# Side-chain swaps in a nanobody designed against an anti-sigma factor

The surface this nanobody covers consists of an exposed β-strand and the neighbouring helix of an anti-sigma factor from Betaproteobacteria. All structures and binding effects described here are computed, and none is measured.

Target sequence: MTEREGVKMVMQGNLDMDTVPVLYATGLKHLAGADLHVDFSRVEAVDSAAVSMLLGWARTAQRGQRELRVAGLPDDLLSLARLYGVDELLPRQSE

Starting nanobody: QVQLQESGGGLVQPGGSLRLSCAASGTLAQEQGGGWYRQAPGKERELVASIRASVTVVYAESVEGRFTISRDNVKNTLYLQMNSLKPEDTAMYYCRDEADDSWGQGTQVTVSS

Here is the predicted structure of the unmutated complex.
Amino acid sequence: MTEREGVKMVMQGNLDMDTVPVLYATGLKHLAGADLHVDFSRVEAVDSAAVSMLLGWARTAQRGQRELRVAGLPDDLLSLARLYGVDELLPRQSE
Amino acid sequence: QVQLQESGGGLVQPGGSLRLSCAASGTLAQEQGGGWYRQAPGKERELVASIRASVTVVYAESVEGRFTISRDNVKNTLYLQMNSLKPEDTAMYYCRDEADDSWGQGTQVTVSS
């Protein structure tokens, strides 16, 4: 078993068009060098930009053979993903 | 270039707590972020925690749940609250301004019984 370095991003506040560009770039930076665990449990509000960010991170992780784990996805984010028909493309939540 | 001064290090027993502070002589960029790194003897400097904007915090998994990074933008100060300290946390801890790529001189944290 090979031990791999990982980092955890803890998200908080609002994930929207004003905040997502910086967060997306931050996640990409860390995915380049490590597996990424993202905790959404402190997130207060989301819009469609947050869904797009998760999809972009997931695609990047797959291409780079990195593990992307998520926890605490807000109900609002899951509802938006279902509305847009992309809920099956989101990373699976882990405990 | 921002000058950074760490403080708050010291000797503490396993399970103890310390709070590190990083005072900046210039303006820390509120949106670009800051972080804490550490270097144990014989090892490369590694990320401990970073905070970018008011919306994301990144932790090394080895410290997650035990350490908390925060920033006081009024005092221009970056904090690292360290709880449940372990001997493997022993290292020189450095503050970094991610935008300016500036480092402090470090504060020693030693966890030993």
């Amino acid at each position: 078993m090979t031990e791999r370095e990982g980092v955890k991003m803890v998200m908080q506040g609002n994930l929207d068009m004003d905040t997502v560009p910086v967060l997306y770039a931050t996640g990409l930076k860390h995915l380049a060098g490590a597996d990424l665990h993202v905790d959404f449990s402190r997130v207060e509000a989301v819009d469609s930009a947050a869904v797009s960010m998760l999809l972009g991170w997931a695609r990047t992780a797959q291409r780079g053979q990195r593990e992307l784990r998520v926890a605490g996805l807000p109900d609002d984010l899951l509802s938006l993903a279902r509305l847009y028909g992309v809920d099956e493309l989101l990373p699976r939540q882990s405990e | 270039q921002v000058q950074l001064q760490e403080s708050g290090g010291g000797l503490v027993q396993p399970g103890g707590s310390l709070r590190l502070s990083c005072a900046a002589s210039g303006t820390l960029a509120q949106e670009q972020g800051g972080g804490w790194y550490r270097q144990a003897p014989g090892k490369e400097r590694e990320l401990v925690a970073s905070i970018r904007a008011s919306v994301t915090v990144v932790y090394a998994e080895s410290v997650e749940g035990r350490f908390t990074i925060s920033r006081d933008n009024v005092k221009n100060t970056l904090y690292l609250q360290m709880n449940s300290l372990k001997p493997e946390d022993t290292a020189m801890y450095y503050c970094r301004d991610e935008a300016d790529d500036s480092w402090g001189q470090g504060t020693q944290v030693t966890v030993s019984s």

Numbering is sequential along each chain rather than by an antibody scheme. Binder residues Val55, Val57 and Tyr59 in CDR2, with framework Glu61, form backbone hydrogen bonds to target Gln12, Val10, Lys8 and Gly6, respectively. Binder Arg52, Val55, Thr56 and Val58 rest against the helix, and Glu64 forms a salt bridge with target Lys8. Each variant makes one binder swap and is compared with the parent sequence, the best design so far.

## Y59I

With Y59I, predicted binding is on par with the parent sequence. Isoleucine keeps the backbone hydrogen bond that Tyr59 makes to target Lys8, suggesting that the aromatic ring is dispensable. Tyr59 stays.

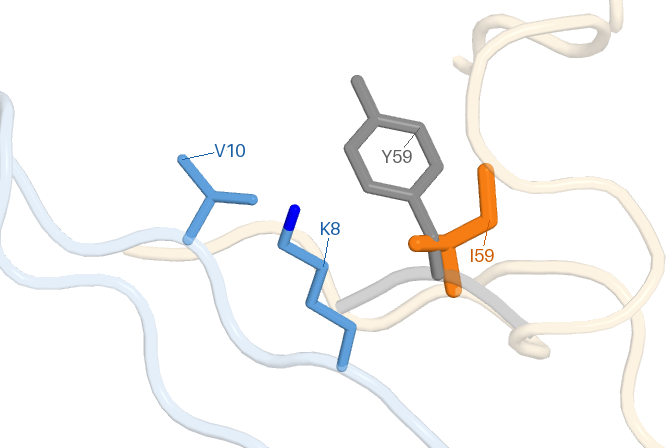
Y59I beside target Lys8 and Val10, with the old side chain gray, the new one orange and target residues blue. Only one of the repeated predictions is pictured each time, with dashes for its possible hydrogen bonds; some don't hold up in repeat predictions, and the text doesn't count them.

## S54I

The S54I variant's predicted grip on the target is about the same as before. Ser54 in CDR2 only grazes target Gln12. The variant has no reliable pose, so the isoleucine's contacts are unknown, and serine is retained.

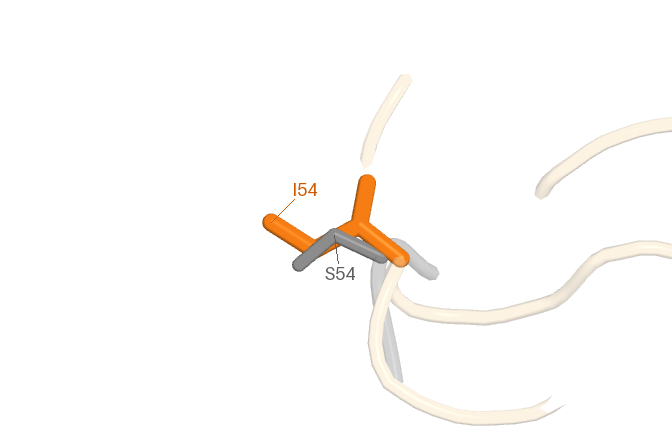
S54I, with no target residue close enough to draw.

## V58Y

Following V58Y, the complex is predicted to be less stable. Val58 nestles between strand and helix against target Val7, Met9 and His30. Tyrosine may be too large for that space, although the variant's pose is uncertain. Val58 stays.

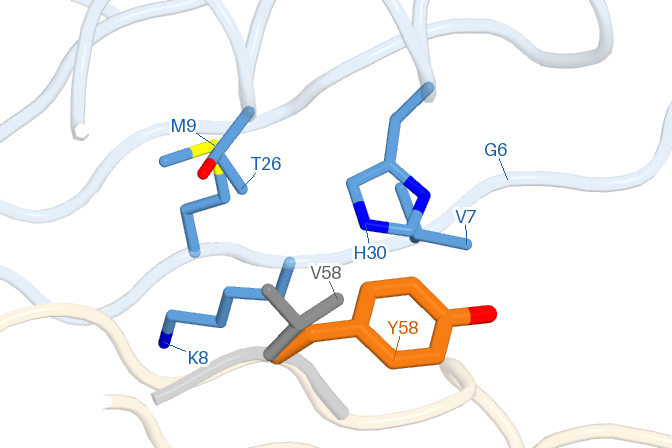
V58Y laid onto the parent's pose, with target residues including Val7, Met9 and His30.

## R52K

Introduced into this binder, R52K is a neutral change for predicted binding. Arg52 leans on target Val22, near the like-charged Lys29. Lysine keeps the positive charge and leans on target Thr26 instead, apparently an even trade. Arg52 remains.

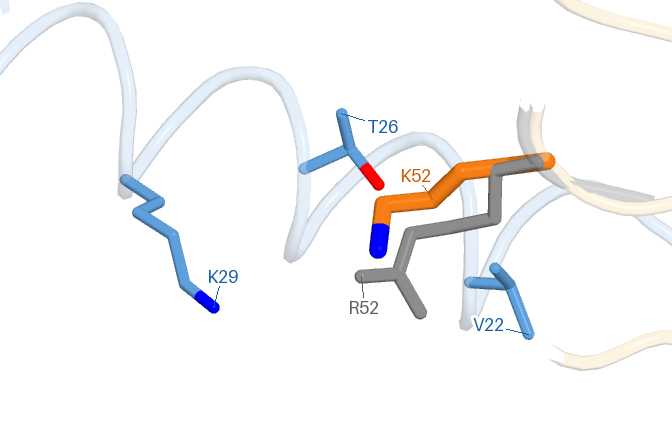
R52K with target Val22, Thr26 and Lys29.

## T56W

T56W is predicted to make the binder less potent at binding the target. Thr56 lies against Leu23 of the target helix, where a bulky indole plausibly lacks room. No dependable pose is available to confirm this, and the swap is dropped.

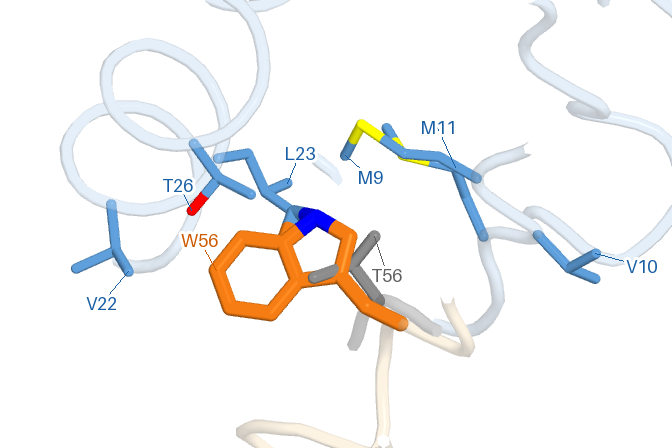
T56W with target residues including Met9, Leu23 and Thr26.

## Y59P

With Y59P, predicted binding is looser than in the parent sequence. Tyr59 pairs through its backbone with target Lys8. Proline lacks an amide hydrogen and fits poorly in strands, which could explain why it fares worse than isoleucine, though the variant's pose is unresolved. Tyr59 is kept.

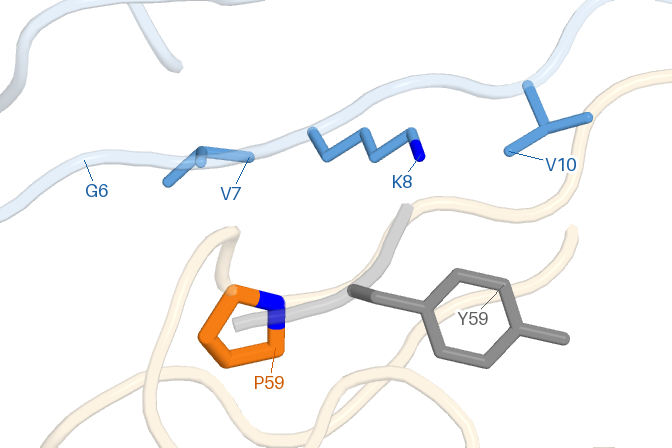
Y59P with target Gly6, Val7, Lys8 and Val10.

## V57E

The V57E variant's predicted grip is far tighter than before. Glutamate preserves Val57's backbone hydrogen bond to target Val10 and adds a salt bridge to Arg42 in a target loop. The gain probably comes from this charge pair, which valine cannot form. The variant becomes the parent sequence.

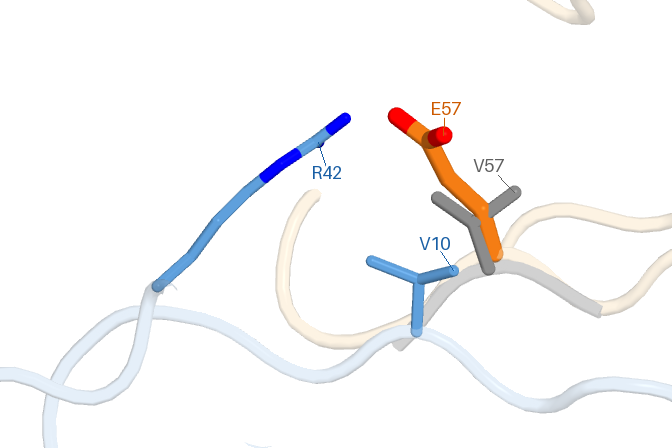
V57E with target Val10 and Arg42.

## T56I

Following T56I, the modelled complex is about equally stable. In the current parent, Thr56 touches target Met9 and Leu23 and hydrogen-bonds to the backbone of Val10. Isoleucine loses that bond but extends the packing to target Thr26, while binder Ser62 gains a hydrogen bond to target Glu5. These changes may offset one another, and Thr56 stays.

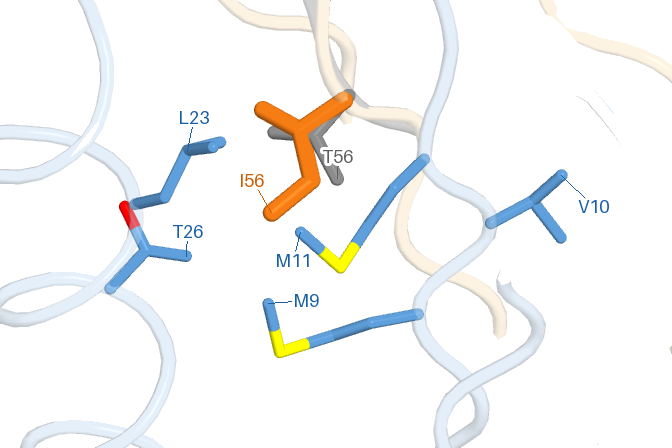
T56I with target residues including Met9, Val10, Leu23 and Thr26.

## S54T

In this binder, S54T is neutral for computed binding. Ser54 now hydrogen-bonds through its backbone to target Gln12, and threonine does likewise. Elsewhere, binder Arg52 gains contact with target Thr26, while binder Thr56 loses contact with target Met9. The swap is not adopted.

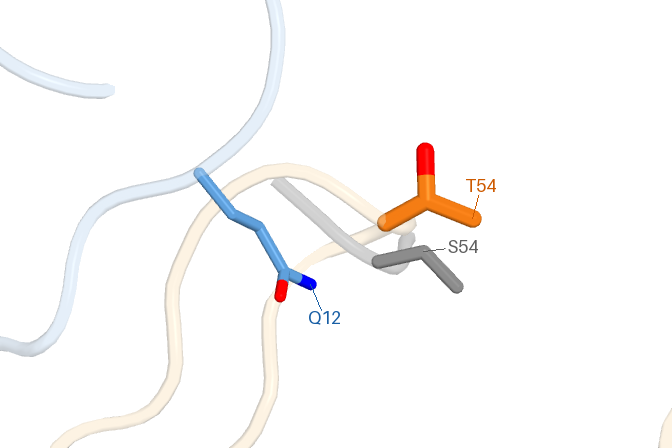
S54T with target Gln12.

## V55L

V55L is expected to make the binder more potent at binding the target. Both residues pair with the backbone of target Gln12 and touch Thr19, but leucine contacts target Val22 in place of Leu23. Its longer nonpolar side chain may fit the helix surface better. Leu55 joins Glu57 in the parent sequence.

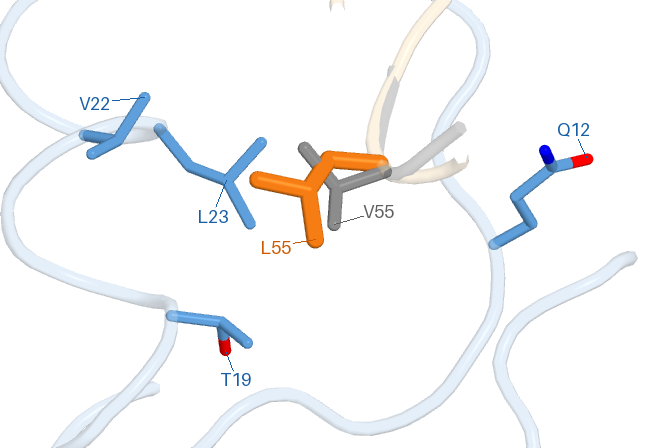
V55L with target Gln12, Thr19, Val22 and Leu23.

## G33E

With G33E, predicted binding is tighter than in the parent sequence. Gly33 in CDR1 has no lasting target contact, whereas glutamate forms a salt bridge with Lys29 on the target helix. The new pair appears to outweigh the loss of binder Ser54's backbone hydrogen bond to target Gln12. Glu33 is carried forward.

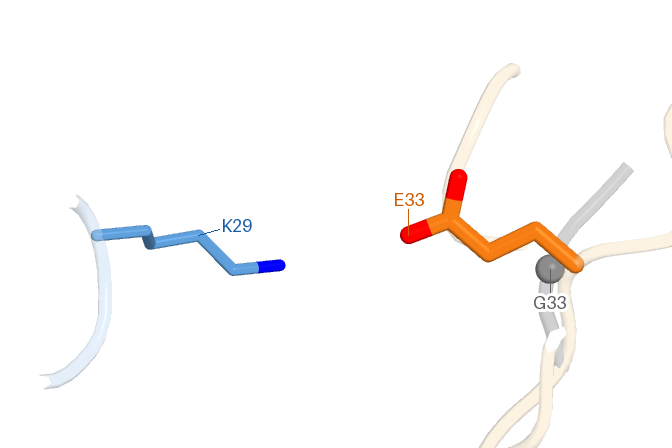
G33E with target Lys29.

## E31N

The E31N variant's computed grip is no tighter or looser than before. Neither glutamate nor asparagine at this CDR1 position holds a contact with the target, which probably explains why removing the charge matters little. Glu31 stays.

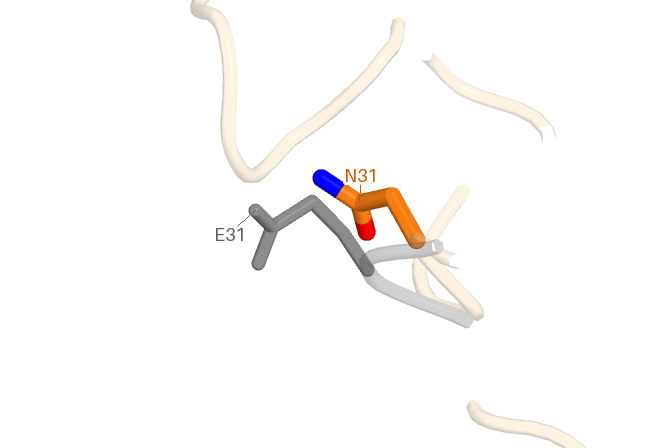
E31N, with no target residue near enough to show.

## E57L

Following E57L, the complex is predicted to be less stable. Leucine keeps the backbone hydrogen bond to target Val10 but loses the salt bridge to target Arg42. This supports the inference that glutamate contributes through its charge, and Glu57 is retained.

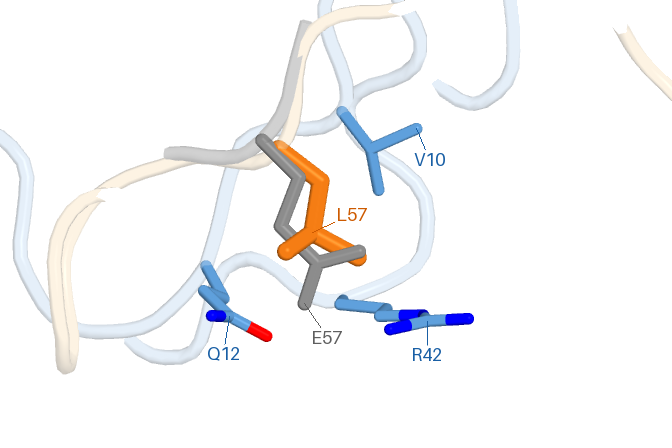
E57L with target Val10, Gln12 and Arg42.

## S54D

Introduced into this binder, S54D is a large setback for predicted binding. Ser54 only brushes target Gln12, while aspartate makes a backbone hydrogen bond to it. However, binder Leu55 loses both its backbone pairing with Gln12 and its contact with target Thr19, and binder Arg52 comes away from target Val22. Since isoleucine and threonine are tolerated in earlier parents, the negative charge may be what unsettles the loop. Ser54 stays.

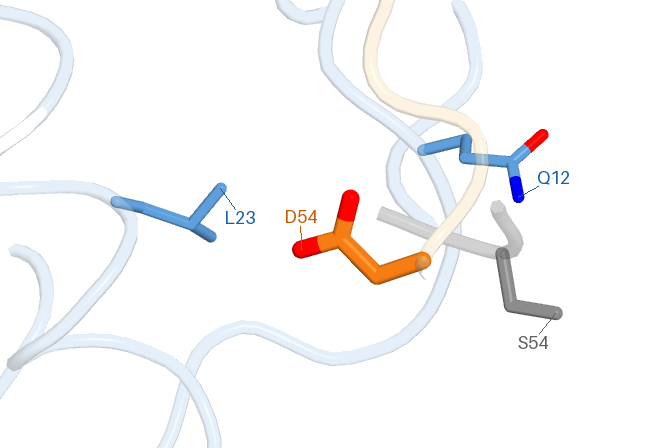
S54D with target Gln12 and Leu23.

## E57Y

E57Y is predicted to leave the binder less potent at binding the target. Tyrosine maintains the backbone pairing with target Val10 but gives up the salt bridge to Arg42. New hydrogen bonds, from the backbone of binder Ser54 to target Gln12 and from binder Ser62 to target Glu5, apparently do not compensate. Glu57 remains.

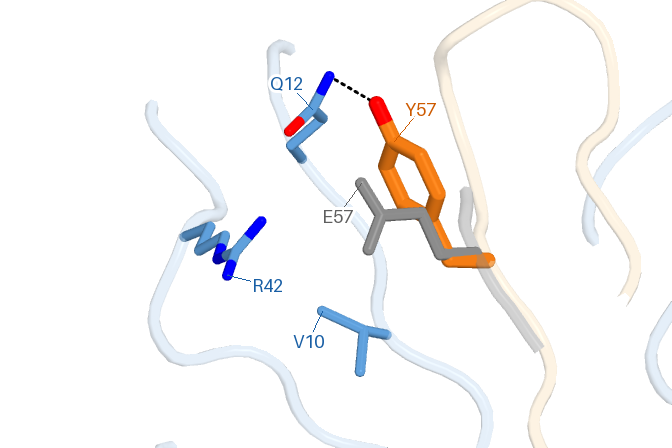
E57Y with target Val10, Gln12 and Arg42.

## L28I

With L28I, modelled binding is level with the parent sequence. Neither isomer at this CDR1 position engages the target consistently, so the change in branching presumably has little to act on. Leu28 is kept.

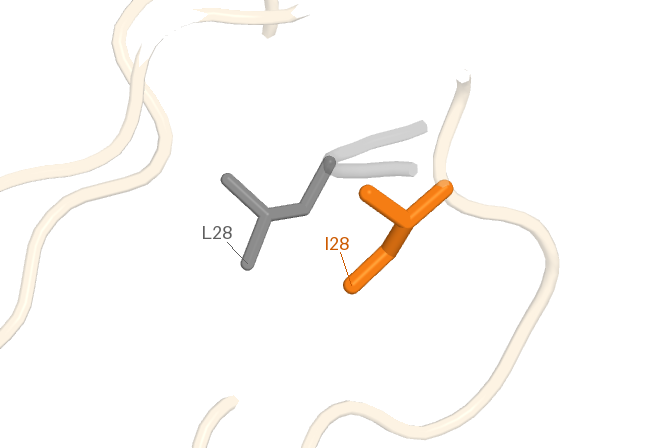
L28I, with no target residue within drawing range.

## S54N

The S54N variant's predicted grip is essentially unchanged. Like serine, asparagine makes only glancing contact with target Gln12. It resembles aspartate in size but is uncharged, which strengthens the case that charge underlies the S54D result. Ser54 is retained.

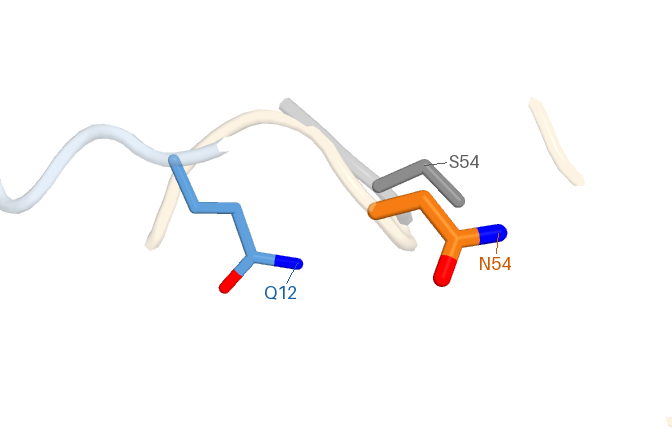
S54N with target Gln12.

## The final design

The best design carries G33E, V55L and V57E. It is predicted to bind far more tightly than the starting nanobody, and its interface is modelled with confidence.

Final nanobody: QVQLQESGGGLVQPGGSLRLSCAASGTLAQEQEGGWYRQAPGKERELVASIRASLTEVYAESVEGRFTISRDNVKNTLYLQMNSLKPEDTAMYYCRDEADDSWGQGTQVTVSS

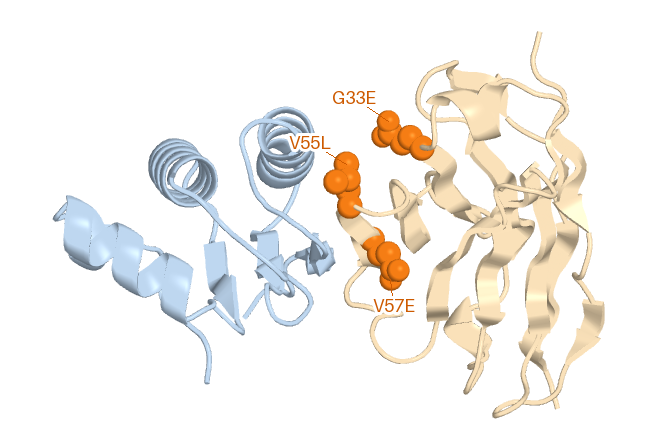
The whole final complex, with the target pale blue, the binder pale orange and side chains that differ from the start as orange spheres.

## What this target wants from a binder

The predictions favor unbroken backbone pairing from binder positions 55, 57, 59 and 61 to target Gln12, Val10, Lys8 and Gly6. Position 59 accepts tyrosine or isoleucine, but proline is disfavored.

They also favor acidic side chains that reach the target's basic residues. Glutamate at binder position 57, paired with Arg42, gives the largest predicted gain and outperforms valine, leucine and tyrosine. Glutamate at 33 pairs with target Lys29, and the original Glu64, never varied, pairs with target Lys8. Placement matters, since aspartate at binder position 54 is strongly disfavored while the uncharged residues tried there change little.

Against the helix and adjoining strand, the models prefer modest, largely nonpolar side chains: leucine at binder position 55 by target Thr19, threonine or isoleucine at 56 by Met9 and Leu23, and valine at 58 by Val7, Met9 and His30. Arginine and lysine serve about equally at 52. The predictions argue against tryptophan at 56 and tyrosine at 58, and show no benefit from the swaps tried at 28 and 31, which make no steady contact with the target.